The surface that our minibinder covered, on a K Homology domain-containing protein from unclassified Candidatus Omnitrophota, was made of short helical stretches and nearby loops. It offered methionine and isoleucine side chains, with acidic and basic residues set around them.

The target had this sequence: MDNLKISVLLERDDFKMEIIGRDARNIRCFEQETGVKVVIDDTPQRVFLVGTDLPSLENARRIMEKLVRDKKITEAKIKEYKKLCSE

The binder, 69 residues long, began as: GLTGKEYGLKFFMWLANGRSHRDFFDLLTAEELEKLAKFLDDNRPAEGPSDIKIMETVREMIKEKKAAQ

Modelled complex:
Amino acid sequence: MDNLKISVLLERDDFKMEIIGRDARNIRCFEQETGVKVVIDDTPQRVFLVGTDLPSLENARRIMEKLVRDKKITEAKIKEYKKLCSE
Amino acid sequence: GLTGKEYGLKFFMWLANGRSHRDFFDLLTAEELEKLAKFLDDNRPAEGPSDIKIMETVREMIKEKKAAQ
């Protein structure tokens, strides 16, 4: 079973730190709630979502885009947007 | 060299890959770790302390690295 990979554009590279969160709490929460993997490397202004099915990836992308729009990420917001985007 | 913010990004990415914070600090000189420590201190979350243990470890390791110079 092959992995699918999509990207989310960031305004600035340092927003990667907000996605990760202190002690990696945000990225861990996001992966747990959405079931996709988040890959962050040196690619400028991009983070990648990796999963095995497109519907899950598109849902995770919608959630991530809302978080990036807010410019502040918390575990509570991740869970809020998961619930919103599931409906 | 790199700025404190640049070390901060590298550190966050290191943790995102599930790797030990102490292993990251081991790779840095005292001066580099001081830059990281200042960045982490200057950018503490407004909603309270995040991880006091990490900052204690960083300060302890800076002290140890300087003593070994």

Every structure here was computed, and every binding outcome was a prediction drawn from those models, with nothing measured. In each round, a variant was compared with the best design so far, which I'll call the baseline.

Round one made Phe12→Ile in the binder's first helix, and predicted affinity was far lower. The phenylalanine ring had rested against the target's Met17, Ile20, Gly21 and Arg22, where a helix ran into a loop. With isoleucine, the binder could not be placed reliably. Glycine leaves backbone exposed, and a flat ring probably covered that spot better than a branched side chain could.

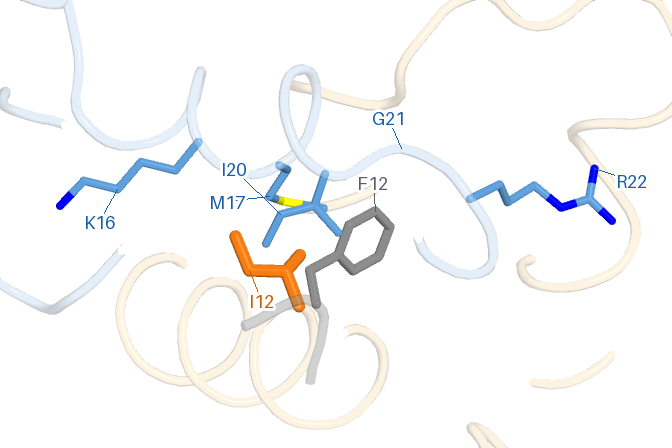
Binder Phe12→Ile, with the old side chain in gray, the new one in orange, and target Lys16, Met17, Ile20, Gly21 and Arg22 in blue. In every panel, a dashed line is a polar contact in that particular model; a bond that most other predictions lack is treated as absent in the text.

In round two, Gly48→Ala in a binder loop was predicted to be harmless, with no clear gain. Neither residue made lasting contact with the target, although binder Lys5 now sat near the similarly charged target Arg12. The loop apparently had room for a methyl group. The baseline kept its glycine.

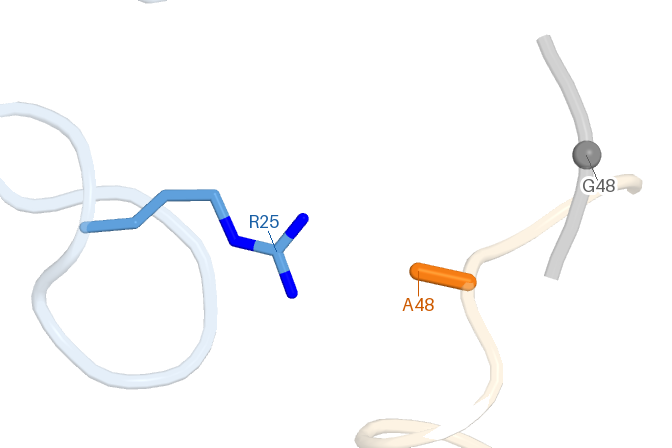
Binder Gly48→Ala near target Arg25, with the old binder superimposed on the new pose.

Round three tried Phe12→Leu, which left the binder much less likely to bind, by the model. The ring's contacts with target Met17, Ile20, Gly21 and Arg22 again gave way to an uncertain pose. Leucine and isoleucine are both hydrophobic, so this site seemed to need the size or flatness of phenylalanine as well.

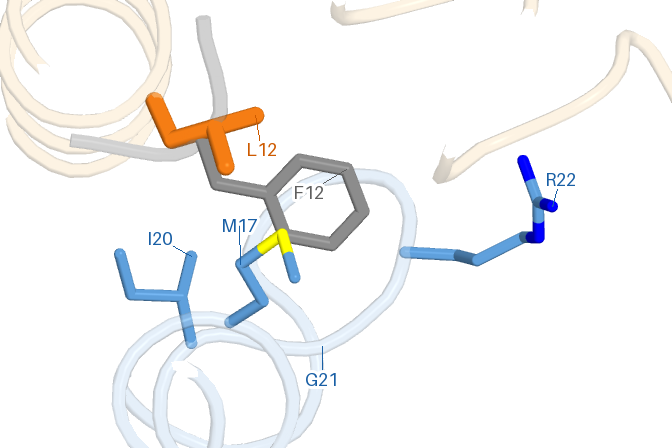
Binder Phe12→Leu beside target Met17, Ile20, Gly21 and Arg22.

Round four's loop mutation, Gly48→Ser, was predicted to be severely damaging. Glycine had held no steady contact, yet with serine no dependable complex emerged. Since alanine had been tolerated, simply losing glycine was an unlikely cause, and the contacts offered no explanation.

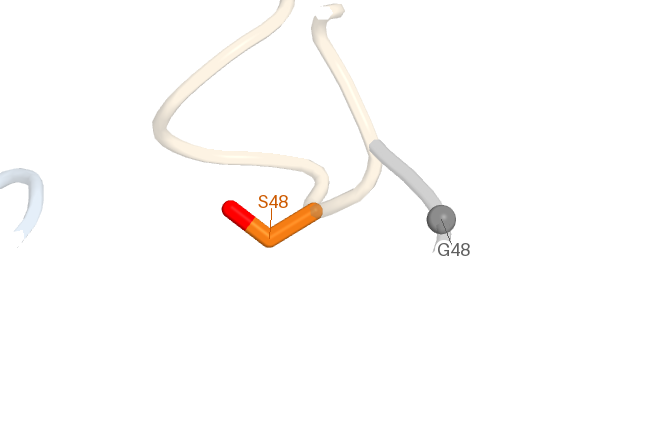
Binder Gly48→Ser, with the variant superimposed on the earlier design's pose.

Round five brought Val58→Leu in the fourth helix, and predicted affinity was far higher. Neither side chain consistently reached the target. Elsewhere, binder Arg44 gained packing against target Glu18, while binder Lys5 stopped packing against target Asp14 but kept their salt bridge. The larger leucine may have adjusted how the binder's helices fitted together, shifting the interface indirectly. This design became the baseline.

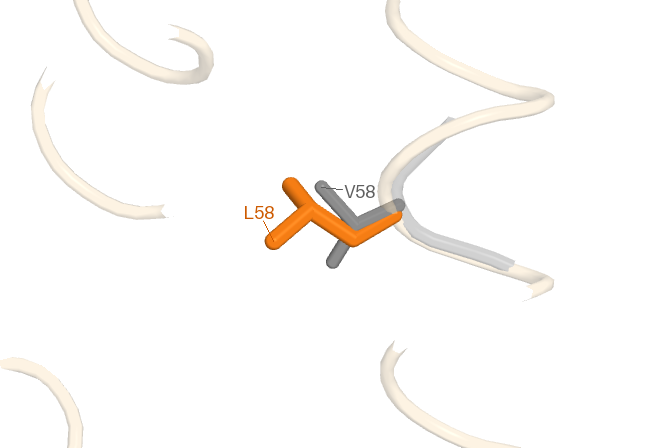
Binder Val58→Leu, with no target residue near enough to be drawn.

In round six, the loop mutation Arg44→Phe was predicted to be helpful. Arginine had lain against target Met17 and Glu18, forming a salt bridge with the latter and a backbone hydrogen bond to target Arg22. Phenylalanine gave up the salt bridge, kept the rest, and added packing against Arg22. Binder Glu47 also gained a salt bridge with target Lys72. Aromatic rings pair well with methionine and arginine, which may have outweighed the lost attraction to Glu18. Phe44 joined Leu58 in the baseline.

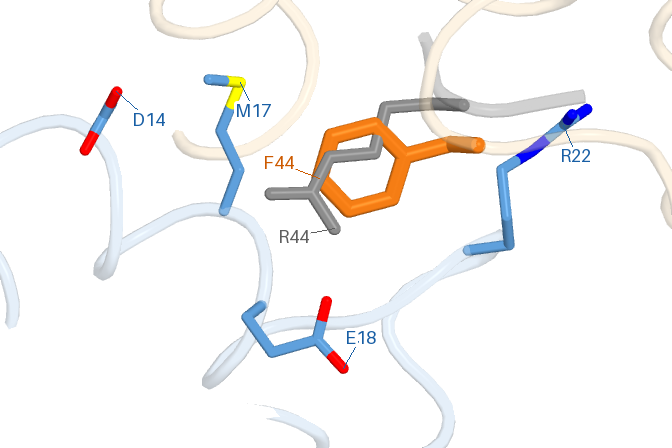
Binder Arg44→Phe among target Asp14, Met17, Glu18 and Arg22.

With Ala16→Leu in the first helix, round seven's design was much less likely to bind, by the model. Alanine had touched target Ile20, and leucine reached target Ile27 and Ile40 too. Binder Lys5 regained its packing on target Asp14, while binder Glu47 lost its bridge to target Lys72. Broader hydrophobic contact was therefore no guarantee of a better fit. Perhaps the extra bulk wedged the helix away from its preferred position.

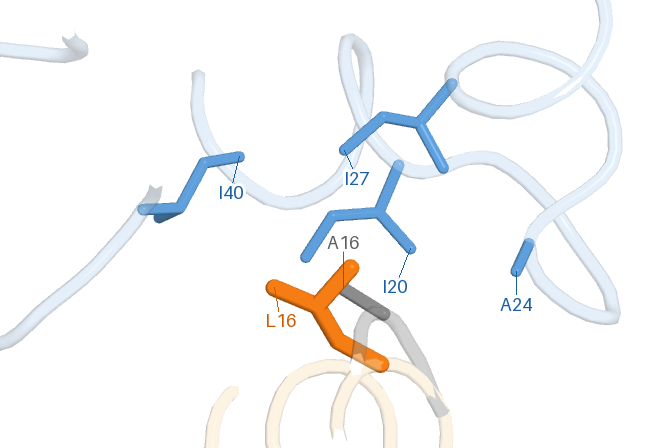
Binder Ala16→Leu facing target Ile20, Ala24, Ile27 and Ile40.

Round eight put Gly8→Ala into the same helix, and predicted affinity was essentially unchanged. Both residues only grazed target Met17. Alanine generally favors a helix more than glycine does, but no benefit showed here, and the mutation was not kept.

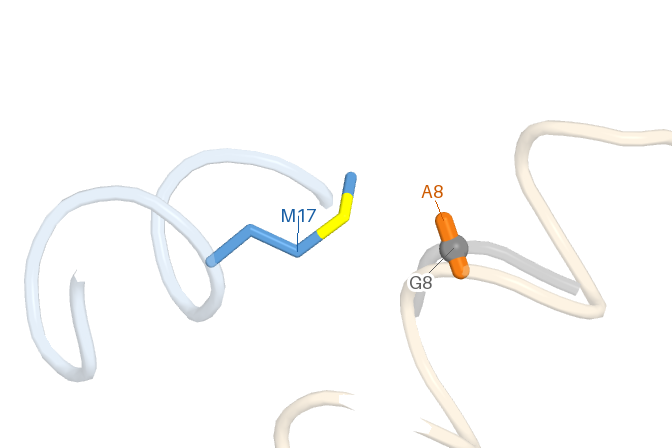
Binder Gly8→Ala next to target Met17.

Round nine combined Phe39→Tyr in the third helix with Glu47→Asp in the loop, a pair predicted to be tolerated without advantage. Tyrosine leaned on target Met17 as phenylalanine had. The shorter aspartate lost the salt bridge to target Lys72 and merely brushed target Arg25. That bridge seemed dispensable, unless the two changes offset each other. The baseline stood.

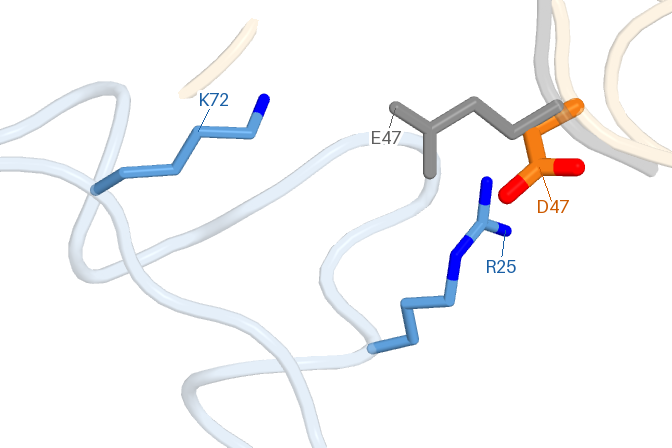
Binder Glu47→Asp with target Arg25 and Lys72.

In round ten, Leu9→Trp in the first helix was predicted to be harmful. Leucine had nestled against target Lys16 and Met17. Tryptophan kept those partners and reached target Ile40, but binder Met13 lost its contact with target Asp41. The large ring may have crowded that neighbor, one helical turn away, and Leu9 stayed.

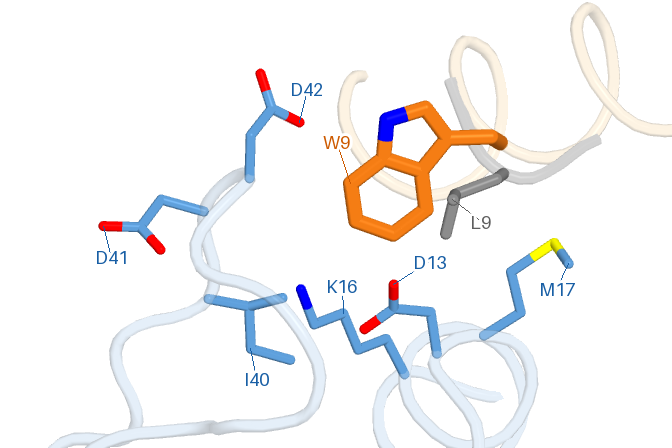
Binder Leu9→Trp near target residues including Lys16, Met17, Ile40 and Asp41.

Round eleven paired Lys5→His in the first helix with Ile54→Arg in the fourth, and predicted affinity was much lower. Histidine exchanged lysine's salt bridge to target Asp14 for packing on Asp14 and Met17. Arginine preserved isoleucine's contact with target Asp23 and added a salt bridge to it.

Meanwhile, target Arg22 changed partners. It engaged binder Pro45 and Glu47, and lost both its packing with binder Phe12 and its backbone hydrogen bond with binder Phe44, which also left target Glu18. This rearrangement may have cost more than the new bridge supplied, though neither mutation could be blamed alone.

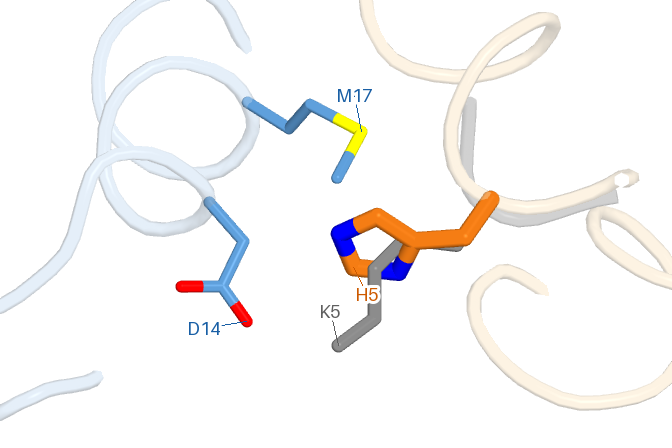
Binder Lys5→His beside target Asp14 and Met17.

Round twelve made Lys5→Asn and Phe44→Glu, which together were predicted to be very damaging. Asparagine lost the salt bridge and only skimmed target Asp14 and Met17. Glutamate retained the backbone hydrogen bond to target Arg22, but surrendered the ring's packing and put a negative charge near target Glu18. Binder Ala16 picked up contact with target Ile27. Lost attraction, lost packing and new repulsion were all plausible causes, and this round could not separate them.

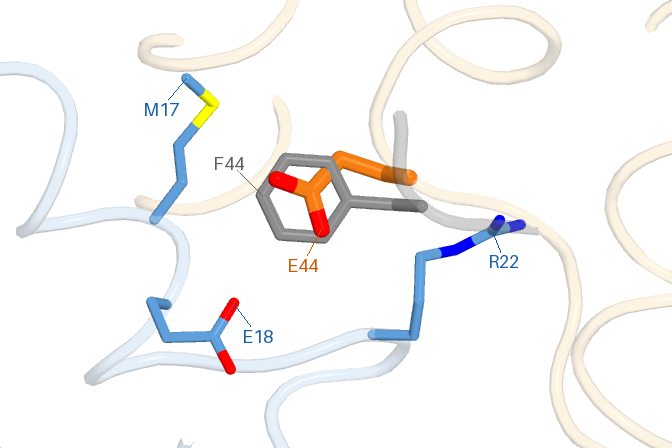
Binder Phe44→Glu with target Met17, Glu18 and Arg22.

In round thirteen, Met13→Ile in the first helix came with Gly48→Ala in the loop, and the combination was predicted to be advantageous. Isoleucine sat against target Ile40 and Asp41, just as methionine had, while alanine lightly touched target Arg25. New hydrogen bonds ran from binder Asn17 to the backbone of target Ile40 and from binder Ser50 to target Arg25. The bridge between binder Glu47 and target Lys72 disappeared.

The binder may have settled into a position that better suited its polar groups. Gly48→Ala alone had made little difference, but that was on an earlier baseline, so the credit here belonged to the pair. Both were carried forward.

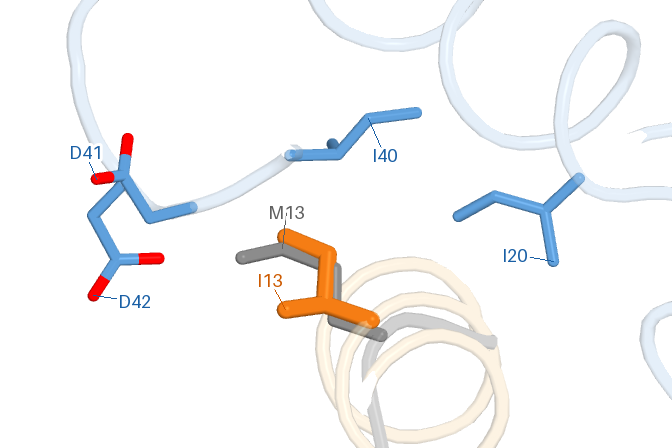
Binder Met13→Ile near target Ile20, Ile40, Asp41 and Asp42.

Round fourteen's Phe44→Met in the loop and Asp51→Gln in the fourth helix made the design far less likely to bind, by the model. Phenylalanine had covered target Met17, Glu18 and Arg22, while aspartate had rested on Arg22 and formed a salt bridge with target Arg25. Without the ring and the charge, the binder had no well-defined placement. Either loss, or both, could have been responsible.

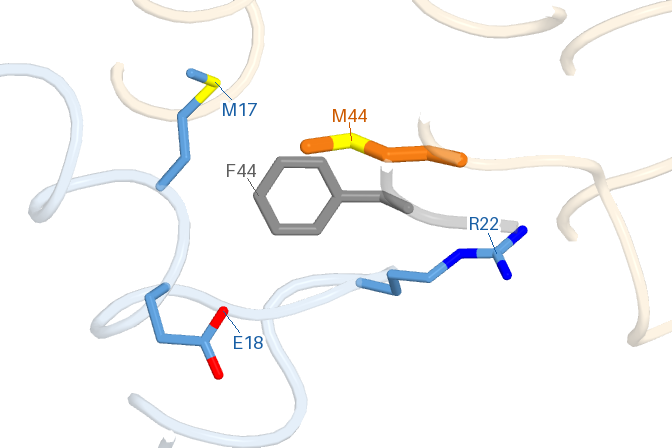
Binder Phe44→Met alongside target Met17, Glu18 and Arg22.

For round fifteen the mutation was Ala16→Pro, and it was predicted to be highly harmful. Alanine had fitted against target Ile20, whereas the proline variant gave no trustworthy pose. Proline lacks the backbone amide hydrogen that a helix uses for bonding, so it probably distorted the first helix at the interface.

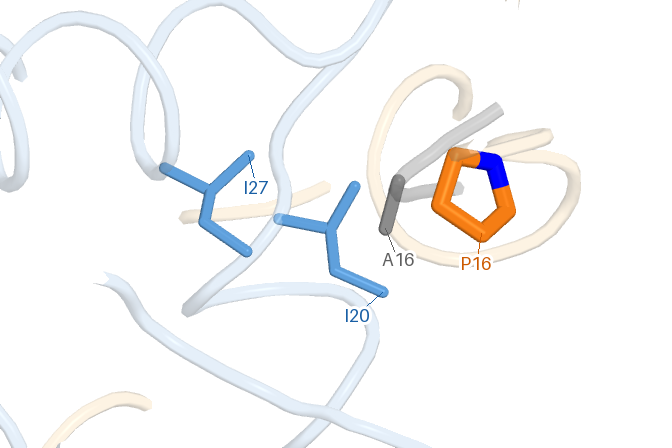
Binder Ala16→Pro near target Ile20 and Ile27, with the variant superimposed on the earlier design's pose.

Round sixteen tested Phe44→Tyr, and predicted affinity stayed about level. Tyrosine preserved the packing on target Met17, Glu18 and Arg22 and the backbone hydrogen bond to Arg22. It added a hydrogen bond to Glu18, while binder Asp51 came near the negative charge of target Asp23. Those effects may have cancelled, or the new bond may simply have replaced one to water. Phenylalanine remained in the baseline.

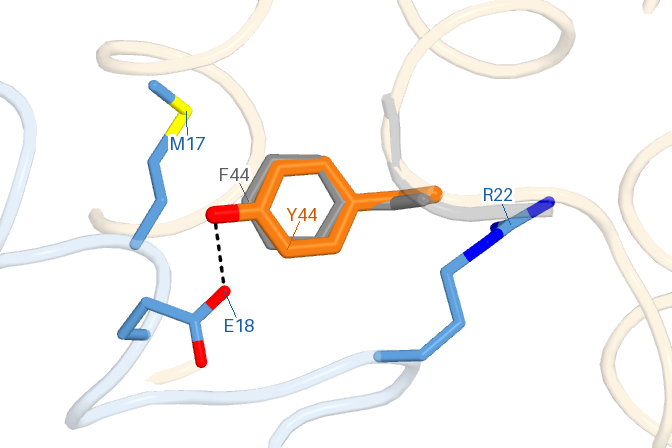
Binder Phe44→Tyr beside target Met17, Glu18 and Arg22.

Round seventeen joined Phe12→Asn in the first helix to Phe39→Val in the third, and predicted affinity was far lower. Both rings had pressed on target Met17, with Phe12 also covering target Ile20, Gly21 and Arg22. The variant could not be positioned with any confidence. Given the earlier replacements of Phe12, losing that ring may have been enough, so the effect of Val39 remained unknown.

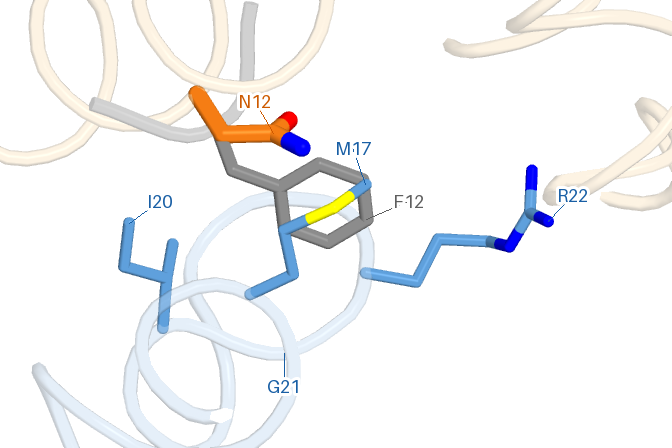
Binder Phe12→Asn with target Met17, Ile20, Gly21 and Arg22.

That left the design from round thirteen as the best overall. It carried Met13→Ile, Arg44→Phe, Gly48→Ala and Val58→Leu, its interface was modeled with confidence, and its predicted affinity was far higher than at the start.

Its sequence was: GLTGKEYGLKFFIWLANGRSHRDFFDLLTAEELEKLAKFLDDNFPAEAPSDIKIMETLREMIKEKKAAQ

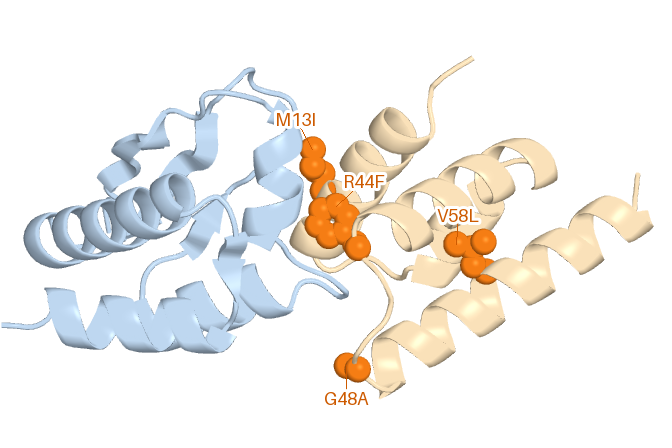
The whole final complex, with the target in pale blue, the binder in pale orange, and side chains that differ from the start as orange spheres.

So what did this target want from a binder? The predictions favored aromatic rings around the target's Met17 and Arg22: phenylalanine at binder position 12, and phenylalanine or tyrosine at 44. Either ring also appeared acceptable at 39. Along the binder's first helix, they favored leucine at 9, a small alanine at 16, and isoleucine at 13 in company with alanine at loop position 48. Away from the contact surface, they strongly preferred leucine to valine at 58.

Around that center, the favored design matched binder Lys5 with target Asp14 and binder Asp51 with target Arg25, and made hydrogen bonds through binder Asn17 and Ser50, though none of these was tested alone. The predictions argued against nonaromatic replacements at binder position 12, tryptophan at 9, leucine or proline at 16, and serine at 48. On the weaker evidence of paired mutations, they also discouraged removing the charges at 5 and 51 or placing an acid at 44, beside the target's Glu18.